The target was a NUDIX hydrolase from Chloroflexota.

Target sequence: MTAGIPVRFVVNTQCAVLRDGKFLVITRGAAVKHASGVLGFPGGKVDSGDEPDSVLESTVRREVLEETGISISEEIEYVRSTAFNLVDGTPVVDVLFLGNYKAGEPRIVDPGEVDGINWMTADEILAHERTPPWLVDQVGAVTRHLRRRNRP

Starting binder sequence: GEEALRELFRAKDEAVEAVRRARREGPAGLPAVLEAARRLLRAAERLPGLVDLRDRLVEEVFREVPKDDPESWAEVRRALSQAMQRSLLD

The predicted pose of the binder on its target:
């Protein structure tokens, strides 16, 4: 335990949104400060204004809708959590969910932050030049989760 | 400075070679890949202001990493993730 100052984490949520065998993937904008053009799942940080019950689930559903225009079904499943540090050293707990497409068409809400929103198969994600190592891990985790769920 | 930058490029080249060797030789090569990835992480940490360059060099190493056997290479991917700097969308 570090003496003096407690460690405080940002809590981030992400969602692998599944539709007809494809996942909803965003491409980070060319003008963003870091990781421009990198692929990722949609999501966002827990905010003090979020619903207190099931806060992670409500946050991820809200952030997916706000970032992409896509609504997901109420039934979402925890896949895994990881921790990492942001560029500025801020520690993050990241919670990955699996959600199912319900409605909407992808639209870019903030073109300064997002250059594209596309439906991609797992193989397309893994083959993409701008897929970062953590997205490969996330795709693997989701795939294993789906196999466990579907075992007889 | 300049020496830290040269060390970063050297660590990247060595990591690429280590990955390629492990692809040819199989699992016995993975410890060398891990050591090379950790050297790359240490070199990257000495240049905190060059985030985009670091990430692109780490991507060069990552492009060599096989994706068809994800469990075998998971520890390598974690090391490479640590060498890259992540950011969140606002």
């Amino acid at each position: 335990m570090t003496a003096g100052i407690p460690v405080r984490f940002v809590v981030n949520t992400q969602c692998a949104v599944l539709r007809d065998g494809k996942f909803l993937v965003i491409t980070r904008g060319a003008a963003v400060k870091h990781a421009s053009g990198v692929l990722g799942f949609p999501g966002g940080k827990v905010d003090s204004g979020d619903e207190p019950d099931s806060v992670l689930e409500s946050t991820v559903r809200r952030e997916v809708l706000e970032e992409t225009g896509i609504s997901i079904s109420e039934e979402i499943e925890y896949v895994r959590s990881t921790a990492f540090n942001l560029v500025d050293g801020t520690p993050v707990v990241d919670v990955l969910f699996l959600g199912n497409y319900k409605a909407g068409e992808p639209r870019i809400v903030d073109p300064g932050e997002v250059d594209g929103i596309n439906w991609m198969t797992a193989d397309e994600i893994l083959a993409h030049e701008r897929t970062p190592p953590w997205l490969v891990d996330q795709v693997g985790a989701v795939t294993r989760h789906l196999r466990r769920r579907n075992r007889p | 400075g300049e020496e830290a930058l040269r060390e970063l490029f050297r660590a990247k080249d060595e990591a690429v070679e280590a990955v390629r060797r492990a692809r040819r030789e199989g699992p016995a090569g993975l410890p060398a890949v891990l050591e090379a990835a950790r050297r790359l992480l240490r070199a990257a940490e000495r240049l905190p202001g060059l985030v985009d360059l670091r990430d692109r060099l780490v991507e060069e190493v990552f492009r060599e990493v096989p994706k068809d056997d994800p469990e075998s290479w998971a520890e390598v991917r974690r090391a490479l993730s640590q060498a890259m700097q992540r950011s969140l969308l606002d």

All structures and binding effects described here came from computational prediction, and none was measured.

The first mutant had tyrosine in place of Arg63, leucine in place of Arg86 and phenylalanine in place of Leu89. It ranked far lower than the starting design, which remained the template (the best design so far). Binder Arg86 had lain against target Phe84 and Trp134, and Leu89 against Ile26 and Arg28, while Arg63 only grazed Glu129. The mutant could not be placed reliably, and no single edit could be blamed.

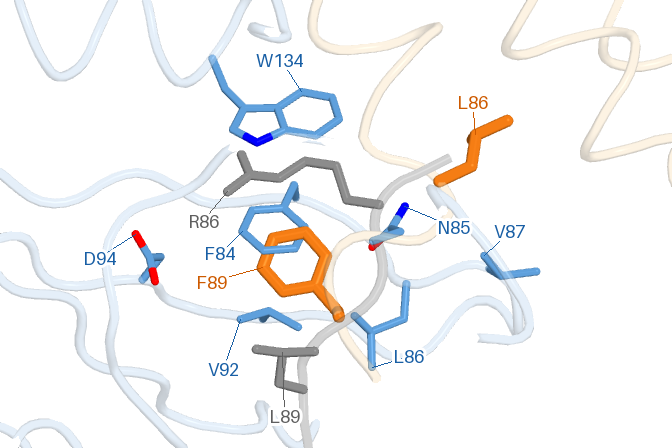
Leucine at binder position 86 and phenylalanine at 89, overlaid on the earlier pose near target Phe84, Val87 and Trp134, with old side chains gray, new ones orange and target residues blue. Only one of the repeated predictions is pictured each time, with dashes for its possible hydrogen bonds; the text counts only contacts that most of the models share.

Valine in place of Gln85 was predicted to be neutral and was not kept. Both side chains rested on target Val87 from the binder's fourth helix, suggesting that this contact did not need the amide.

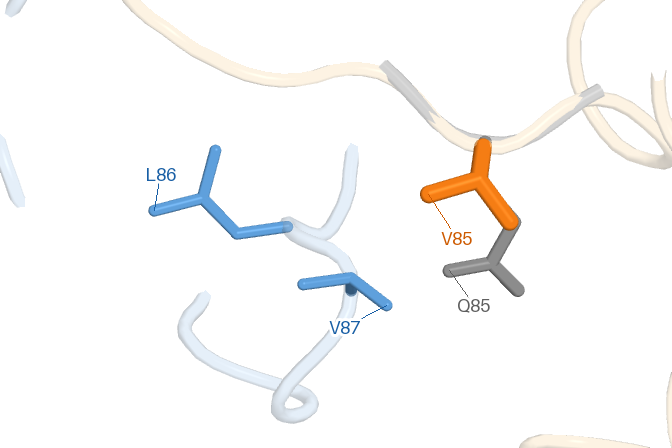
Valine in place of Gln85, beside target Leu86 and Val87.

With aspartate in place of Phe62, predicted binding was far weaker. The ring, on the binder's third helix, had covered target Pro132, Pro133 and Val136. A short, charged side chain probably suited this nonpolar patch poorly, and no dependable binding arrangement emerged.

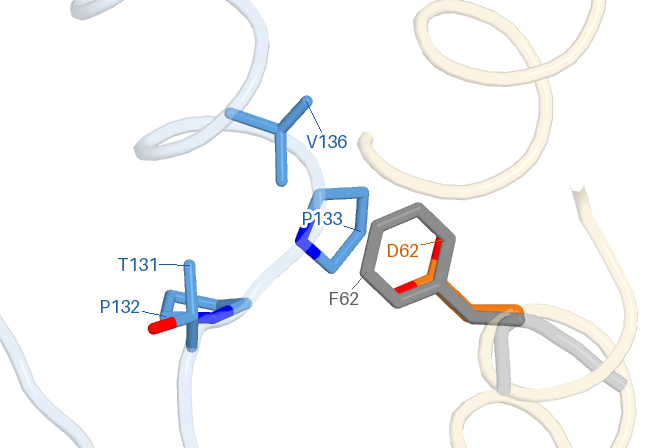
Aspartate in place of Phe62, with target Pro132, Pro133 and Val136.

Leucine in place of Phe62, together with tyrosine in place of Met84, was expected to hurt greatly. Both original residues had touched target Pro133, and binder Met84 also met Trp134. The mutant's position was uncertain, and either the lost ring at 62 or the added bulk at 84 could have been responsible.

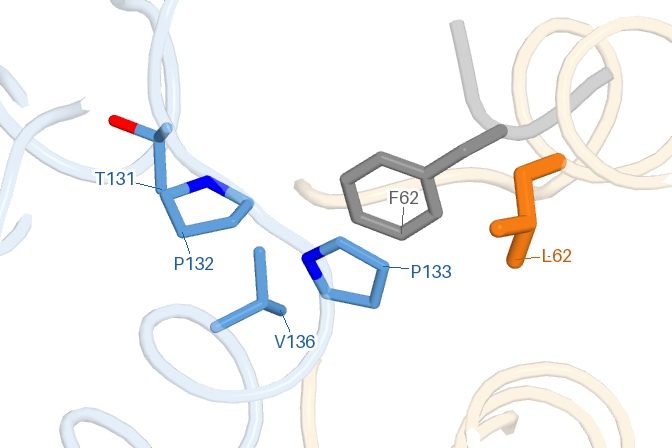
Leucine in place of Phe62, with target Thr131, Pro132, Pro133 and Val136.

Lysine in place of Arg77 was predicted to be strongly deleterious. From the fourth helix, the arginine had lain along target Pro133 and Val136 and formed a salt bridge with Asp137. Lysine kept the charge but gave no reliable complex, so arginine's reach or its flat, hydrogen-bonding guanidinium group probably mattered.

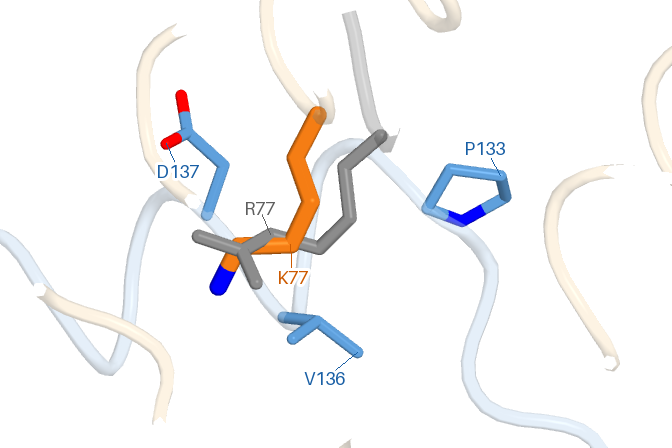
Lysine in place of Arg77, near target Pro133, Val136 and Asp137.

Phenylalanine in place of Leu88 left predicted binding about the same, and the template stood. The leucine had nestled among target Asn12, Lys45, Phe84 and Leu86, whereas the phenylalanine made a hydrogen bond from its backbone to Arg28. That particular leucine packing therefore seemed dispensable.

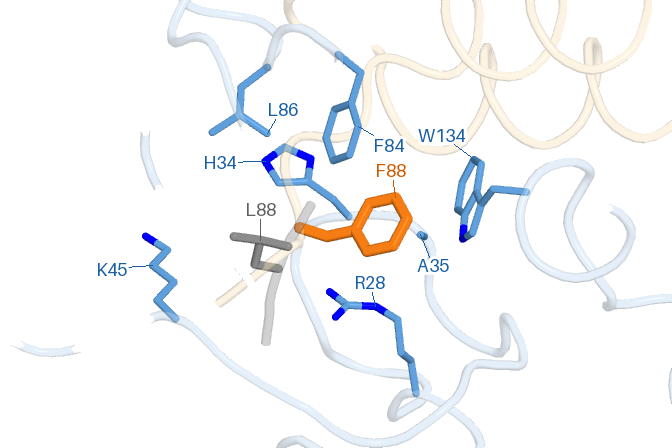
Phenylalanine in place of Leu88, among target Arg28, Lys45, Phe84 and Leu86.

A mutant with glutamate in place of Ser81, isoleucine in place of Arg86 and glutamine in place of Ser87 was predicted to bind much worse. In the template, Ser81 had skimmed target Pro133 and Trp134, Arg86 had leaned on Phe84 and Trp134, and Ser87 had hydrogen-bonded to Arg28. No trustworthy pose was obtained, and the three effects could not be separated.

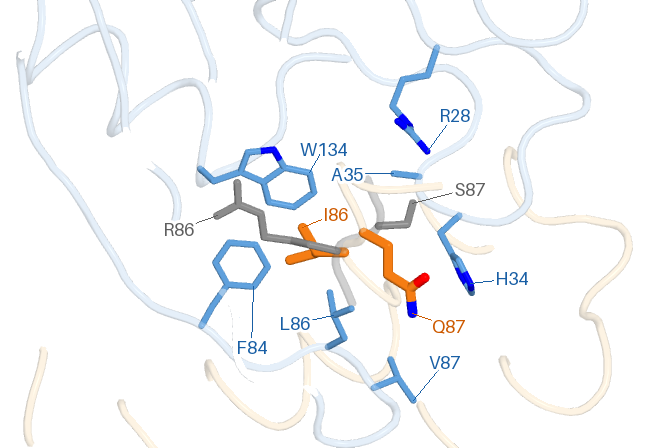
Isoleucine in place of Arg86 and glutamine in place of Ser87, near target Arg28, Phe84 and Trp134.

Arginine in place of Ser81 ranked far lower. The serine had made only slight contact with target Pro133 and Trp134, yet replacing it left the binder without a clear placement. There may have been too little room for a long side chain.

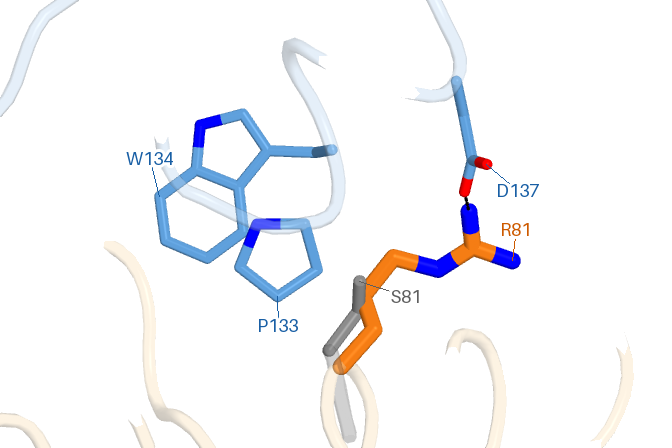
Arginine in place of Ser81, near target Pro133, Trp134 and Asp137.

Asparagine in place of Arg86 was predicted to be neutral and was not adopted. It gave up arginine's packing on target Phe84 and Trp134 but still hydrogen-bonded to the Val87 backbone. The binder shifted, bringing its Leu88 onto target Trp134 and its Leu89 onto Asn12, which may have compensated.

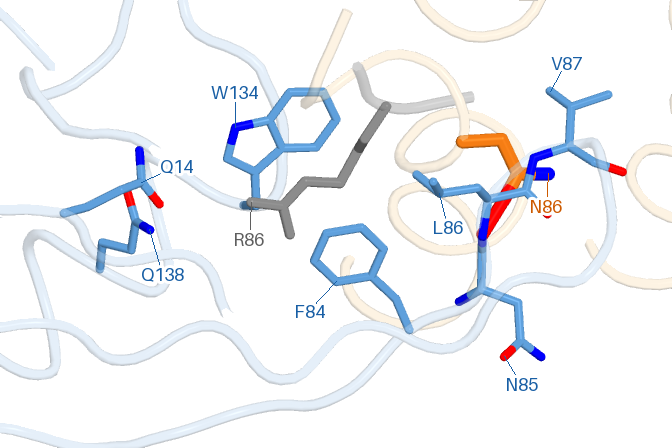
Asparagine in place of Arg86, with target Phe84, Val87 and Trp134.

Tyrosine in place of Ser81 was expected to hurt severely. Where serine had fitted beside target Pro133 and Trp134, the ring yielded no credible complex. Since arginine had fared similarly, size was a likelier cause than charge.

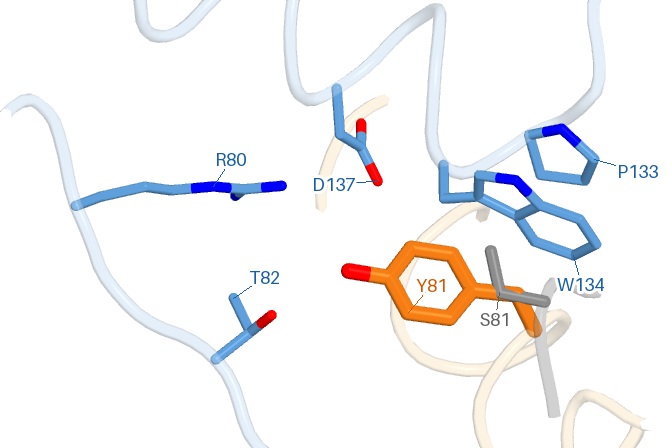
Tyrosine in place of Ser81, near target Pro133, Trp134 and Asp137.

Methionine in place of Glu59 was predicted to be beneficial, and this mutant became the template. On the third helix, a salt bridge to target Arg130 gave way to packing against Arg130 and Pro132. Covering the proline and the arginine's aliphatic stem was plausibly worth more than the ion pair. Binder Asp55 and Ser87 also gained hydrogen bonds to the backbones of target Ala35 and His34, respectively.

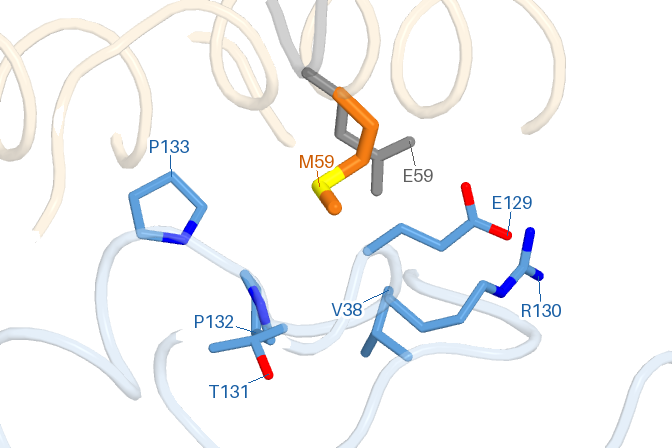
Methionine in place of Glu59, with target Val38, Arg130 and Pro132.

With tyrosine in place of both Leu80 and Ser81, predicted binding was much weaker. Position 80 still only brushed target Pro133, while Tyr81 pressed more fully on Pro133 and Trp134. The binder moved, however, and its Arg77 lost contact with Pro133, consistent with crowding by the added rings.

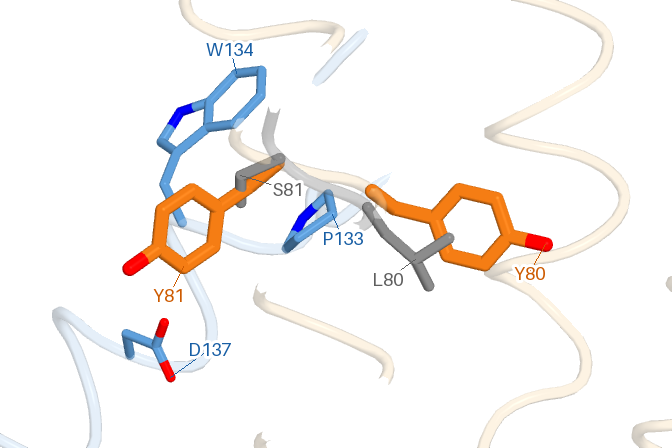
Tyrosines in place of Leu80 and Ser81, beside target Pro133, Trp134 and Asp137.

Leucine in place of Asp55, lysine in place of Arg77 and alanine in place of Leu89 together ranked far lower, with no reliable placement. Binder Asp55 had hydrogen-bonded to the target's Ala35 backbone, Arg77 had paired with Asp137, and Leu89 had met Ile26, Arg28 and Glu67. Given its earlier result, the lysine alone might have explained the drop.

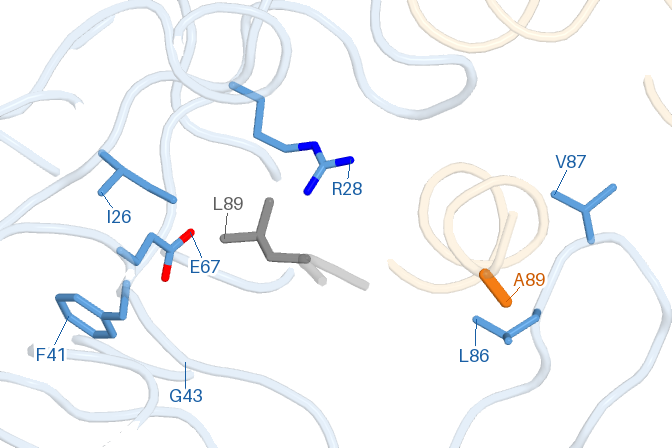
Alanine in place of Leu89, overlaid on the earlier pose near target Ile26, Arg28 and Glu67.

Glutamate in place of Asp52 was predicted to be neutral, leaving the template unchanged. The longer acid lost a hydrogen bond to target Ser36 and only skirted that residue and Lys33, so the bond apparently contributed little.

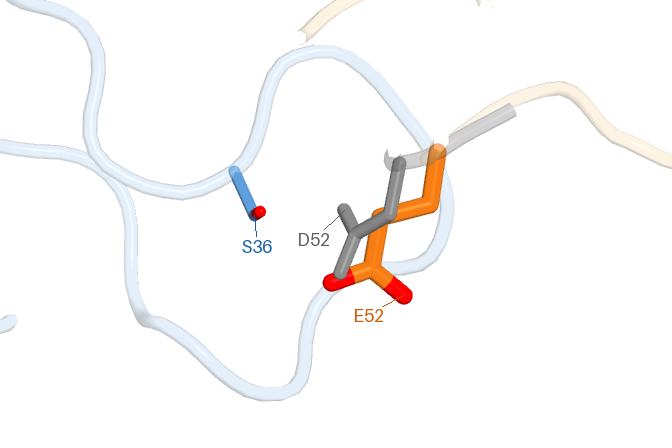
Glutamate in place of Asp52, beside target Ser36.

Tyrosine in place of Asp52, combined with glycine in place of Arg86, was predicted to bind better, and both edits were carried forward. Tyr52 packed against target Ser36 instead of hydrogen-bonding to it. Gly86 surrendered contacts with target Gln14, Phe84, Asp94 and Trp134, while binder Gln85 and Leu89 gained packing on Phe84. Either the new ring or a more flexible binder tail could have helped, but neither edit was tried alone.

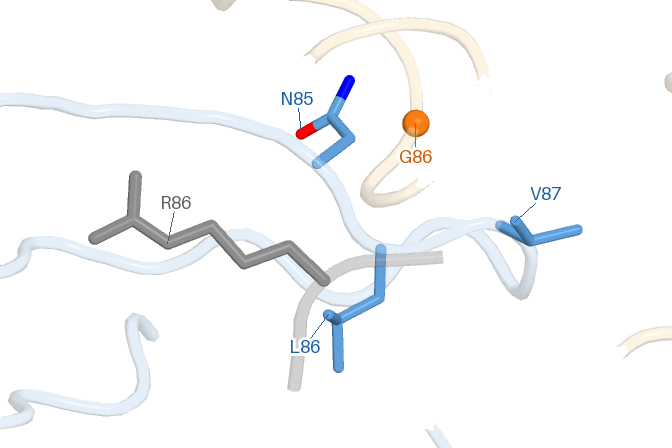
Glycine in place of Arg86, with the earlier binder overlaid on the new pose near target Asn85, Leu86 and Val87.

Histidine in place of Phe62 ranked about the same and was not retained. It stayed on target Pro132 and Pro133 and hydrogen-bonded to the Thr131 backbone, while binder Lys67 took over contact with Val136. Unlike aspartate, histidine offered a flat ring, which may have been what the prolines required.

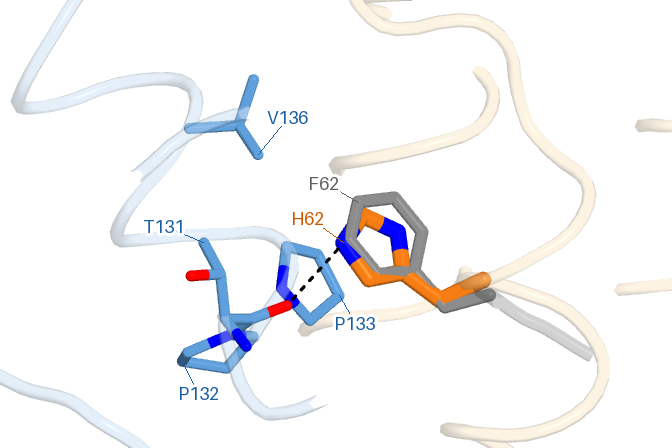
Histidine in place of Phe62, with target Thr131, Pro132, Pro133 and Val136.

Leucine in place of Pro70, methionine in place of Leu88 and asparagine in place of Asp90 were jointly expected to help, and all three entered the template. The outgoing residues had by then made little or no target contact. Leu70 only grazed target Val136, but Met88 settled on Phe84 and Trp134, and Asn90 met Gln14 and hydrogen-bonded to the Gly43 backbone. Better anchoring of the binder's tail was a plausible reason, although no edit was isolated.

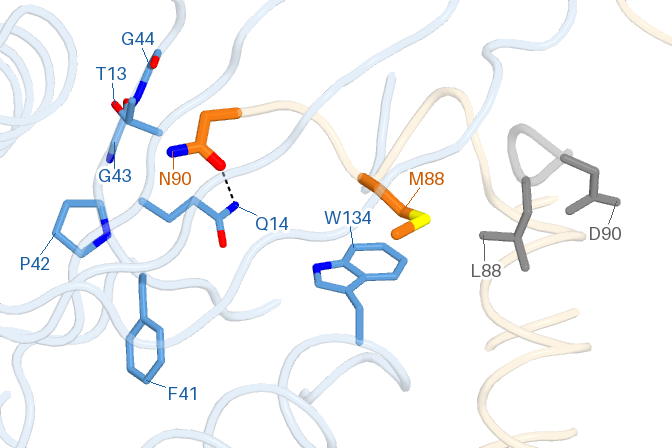
Methionine in place of Leu88 and asparagine in place of Asp90, with the earlier binder overlaid on the new pose near target Gln14, Gly43 and Trp134.

Asparagine in place of Arg77 was predicted to be highly deleterious. The short, neutral side chain lost the salt bridge to target Asp137 and scarcely reached Pro133 and Val136, while binder Tyr52 and Asp55 lost their contacts with target Ser36 and Ala35. Together with the lysine result, this pointed to a specific need for arginine.

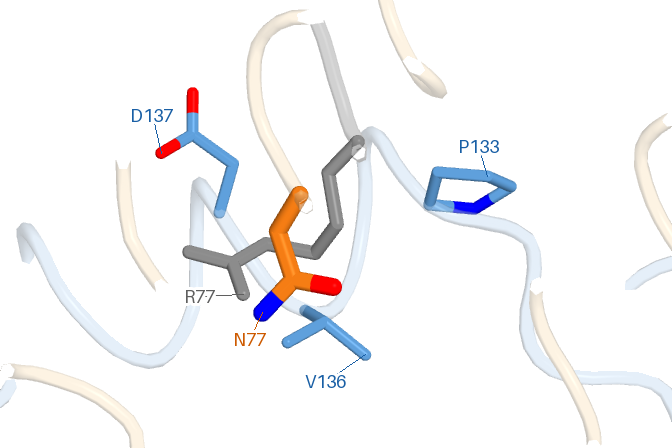
Asparagine in place of Arg77, near target Pro133, Val136 and Asp137.

The best design overall carried Tyr52, Met59, Leu70, Gly86, Met88 and Asn90. It ranked far higher than the starting design, and its interface was modelled with confidence.

Final binder sequence: GEEALRELFRAKDEAVEAVRRARREGPAGLPAVLEAARRLLRAAERLPGLVYLRDRLVMEVFREVPKDDLESWAEVRRALSQAMQGSMLN

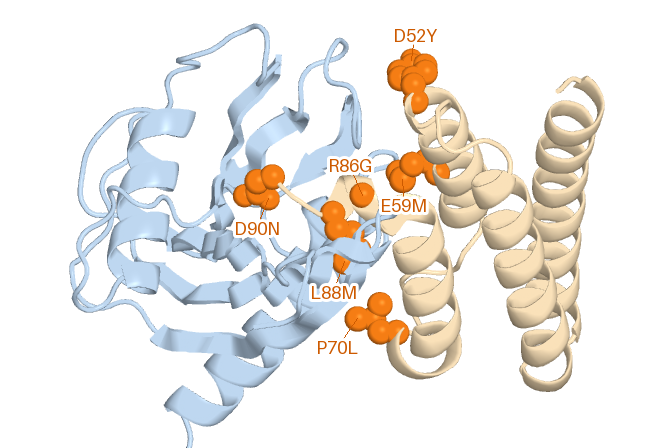
The final complex, with the target pale blue, the binder pale orange and side chains that differ from the start as orange spheres.

The predictions favored a binder that covered the target from Arg130 to Asp137. This called for methionine at binder position 59 against target Arg130 and Pro132, a flat ring at 62 over Pro132 and Pro133, and arginine at 77 reaching Asp137, with a small serine at 81 beside Trp134. The best design added nonpolar packing from its Met84, Met88 and Leu89 around target Trp134 and Phe84, and backbone hydrogen bonds from its Asp55 and Ser87 to Ala35 and from Asn90 to Gly43, although their individual worth was not established. Binder positions 52, 85, 86 and 88 tolerated substitution. The predictions argued against aspartate at 62, lysine or asparagine at 77, and bulky side chains at 81.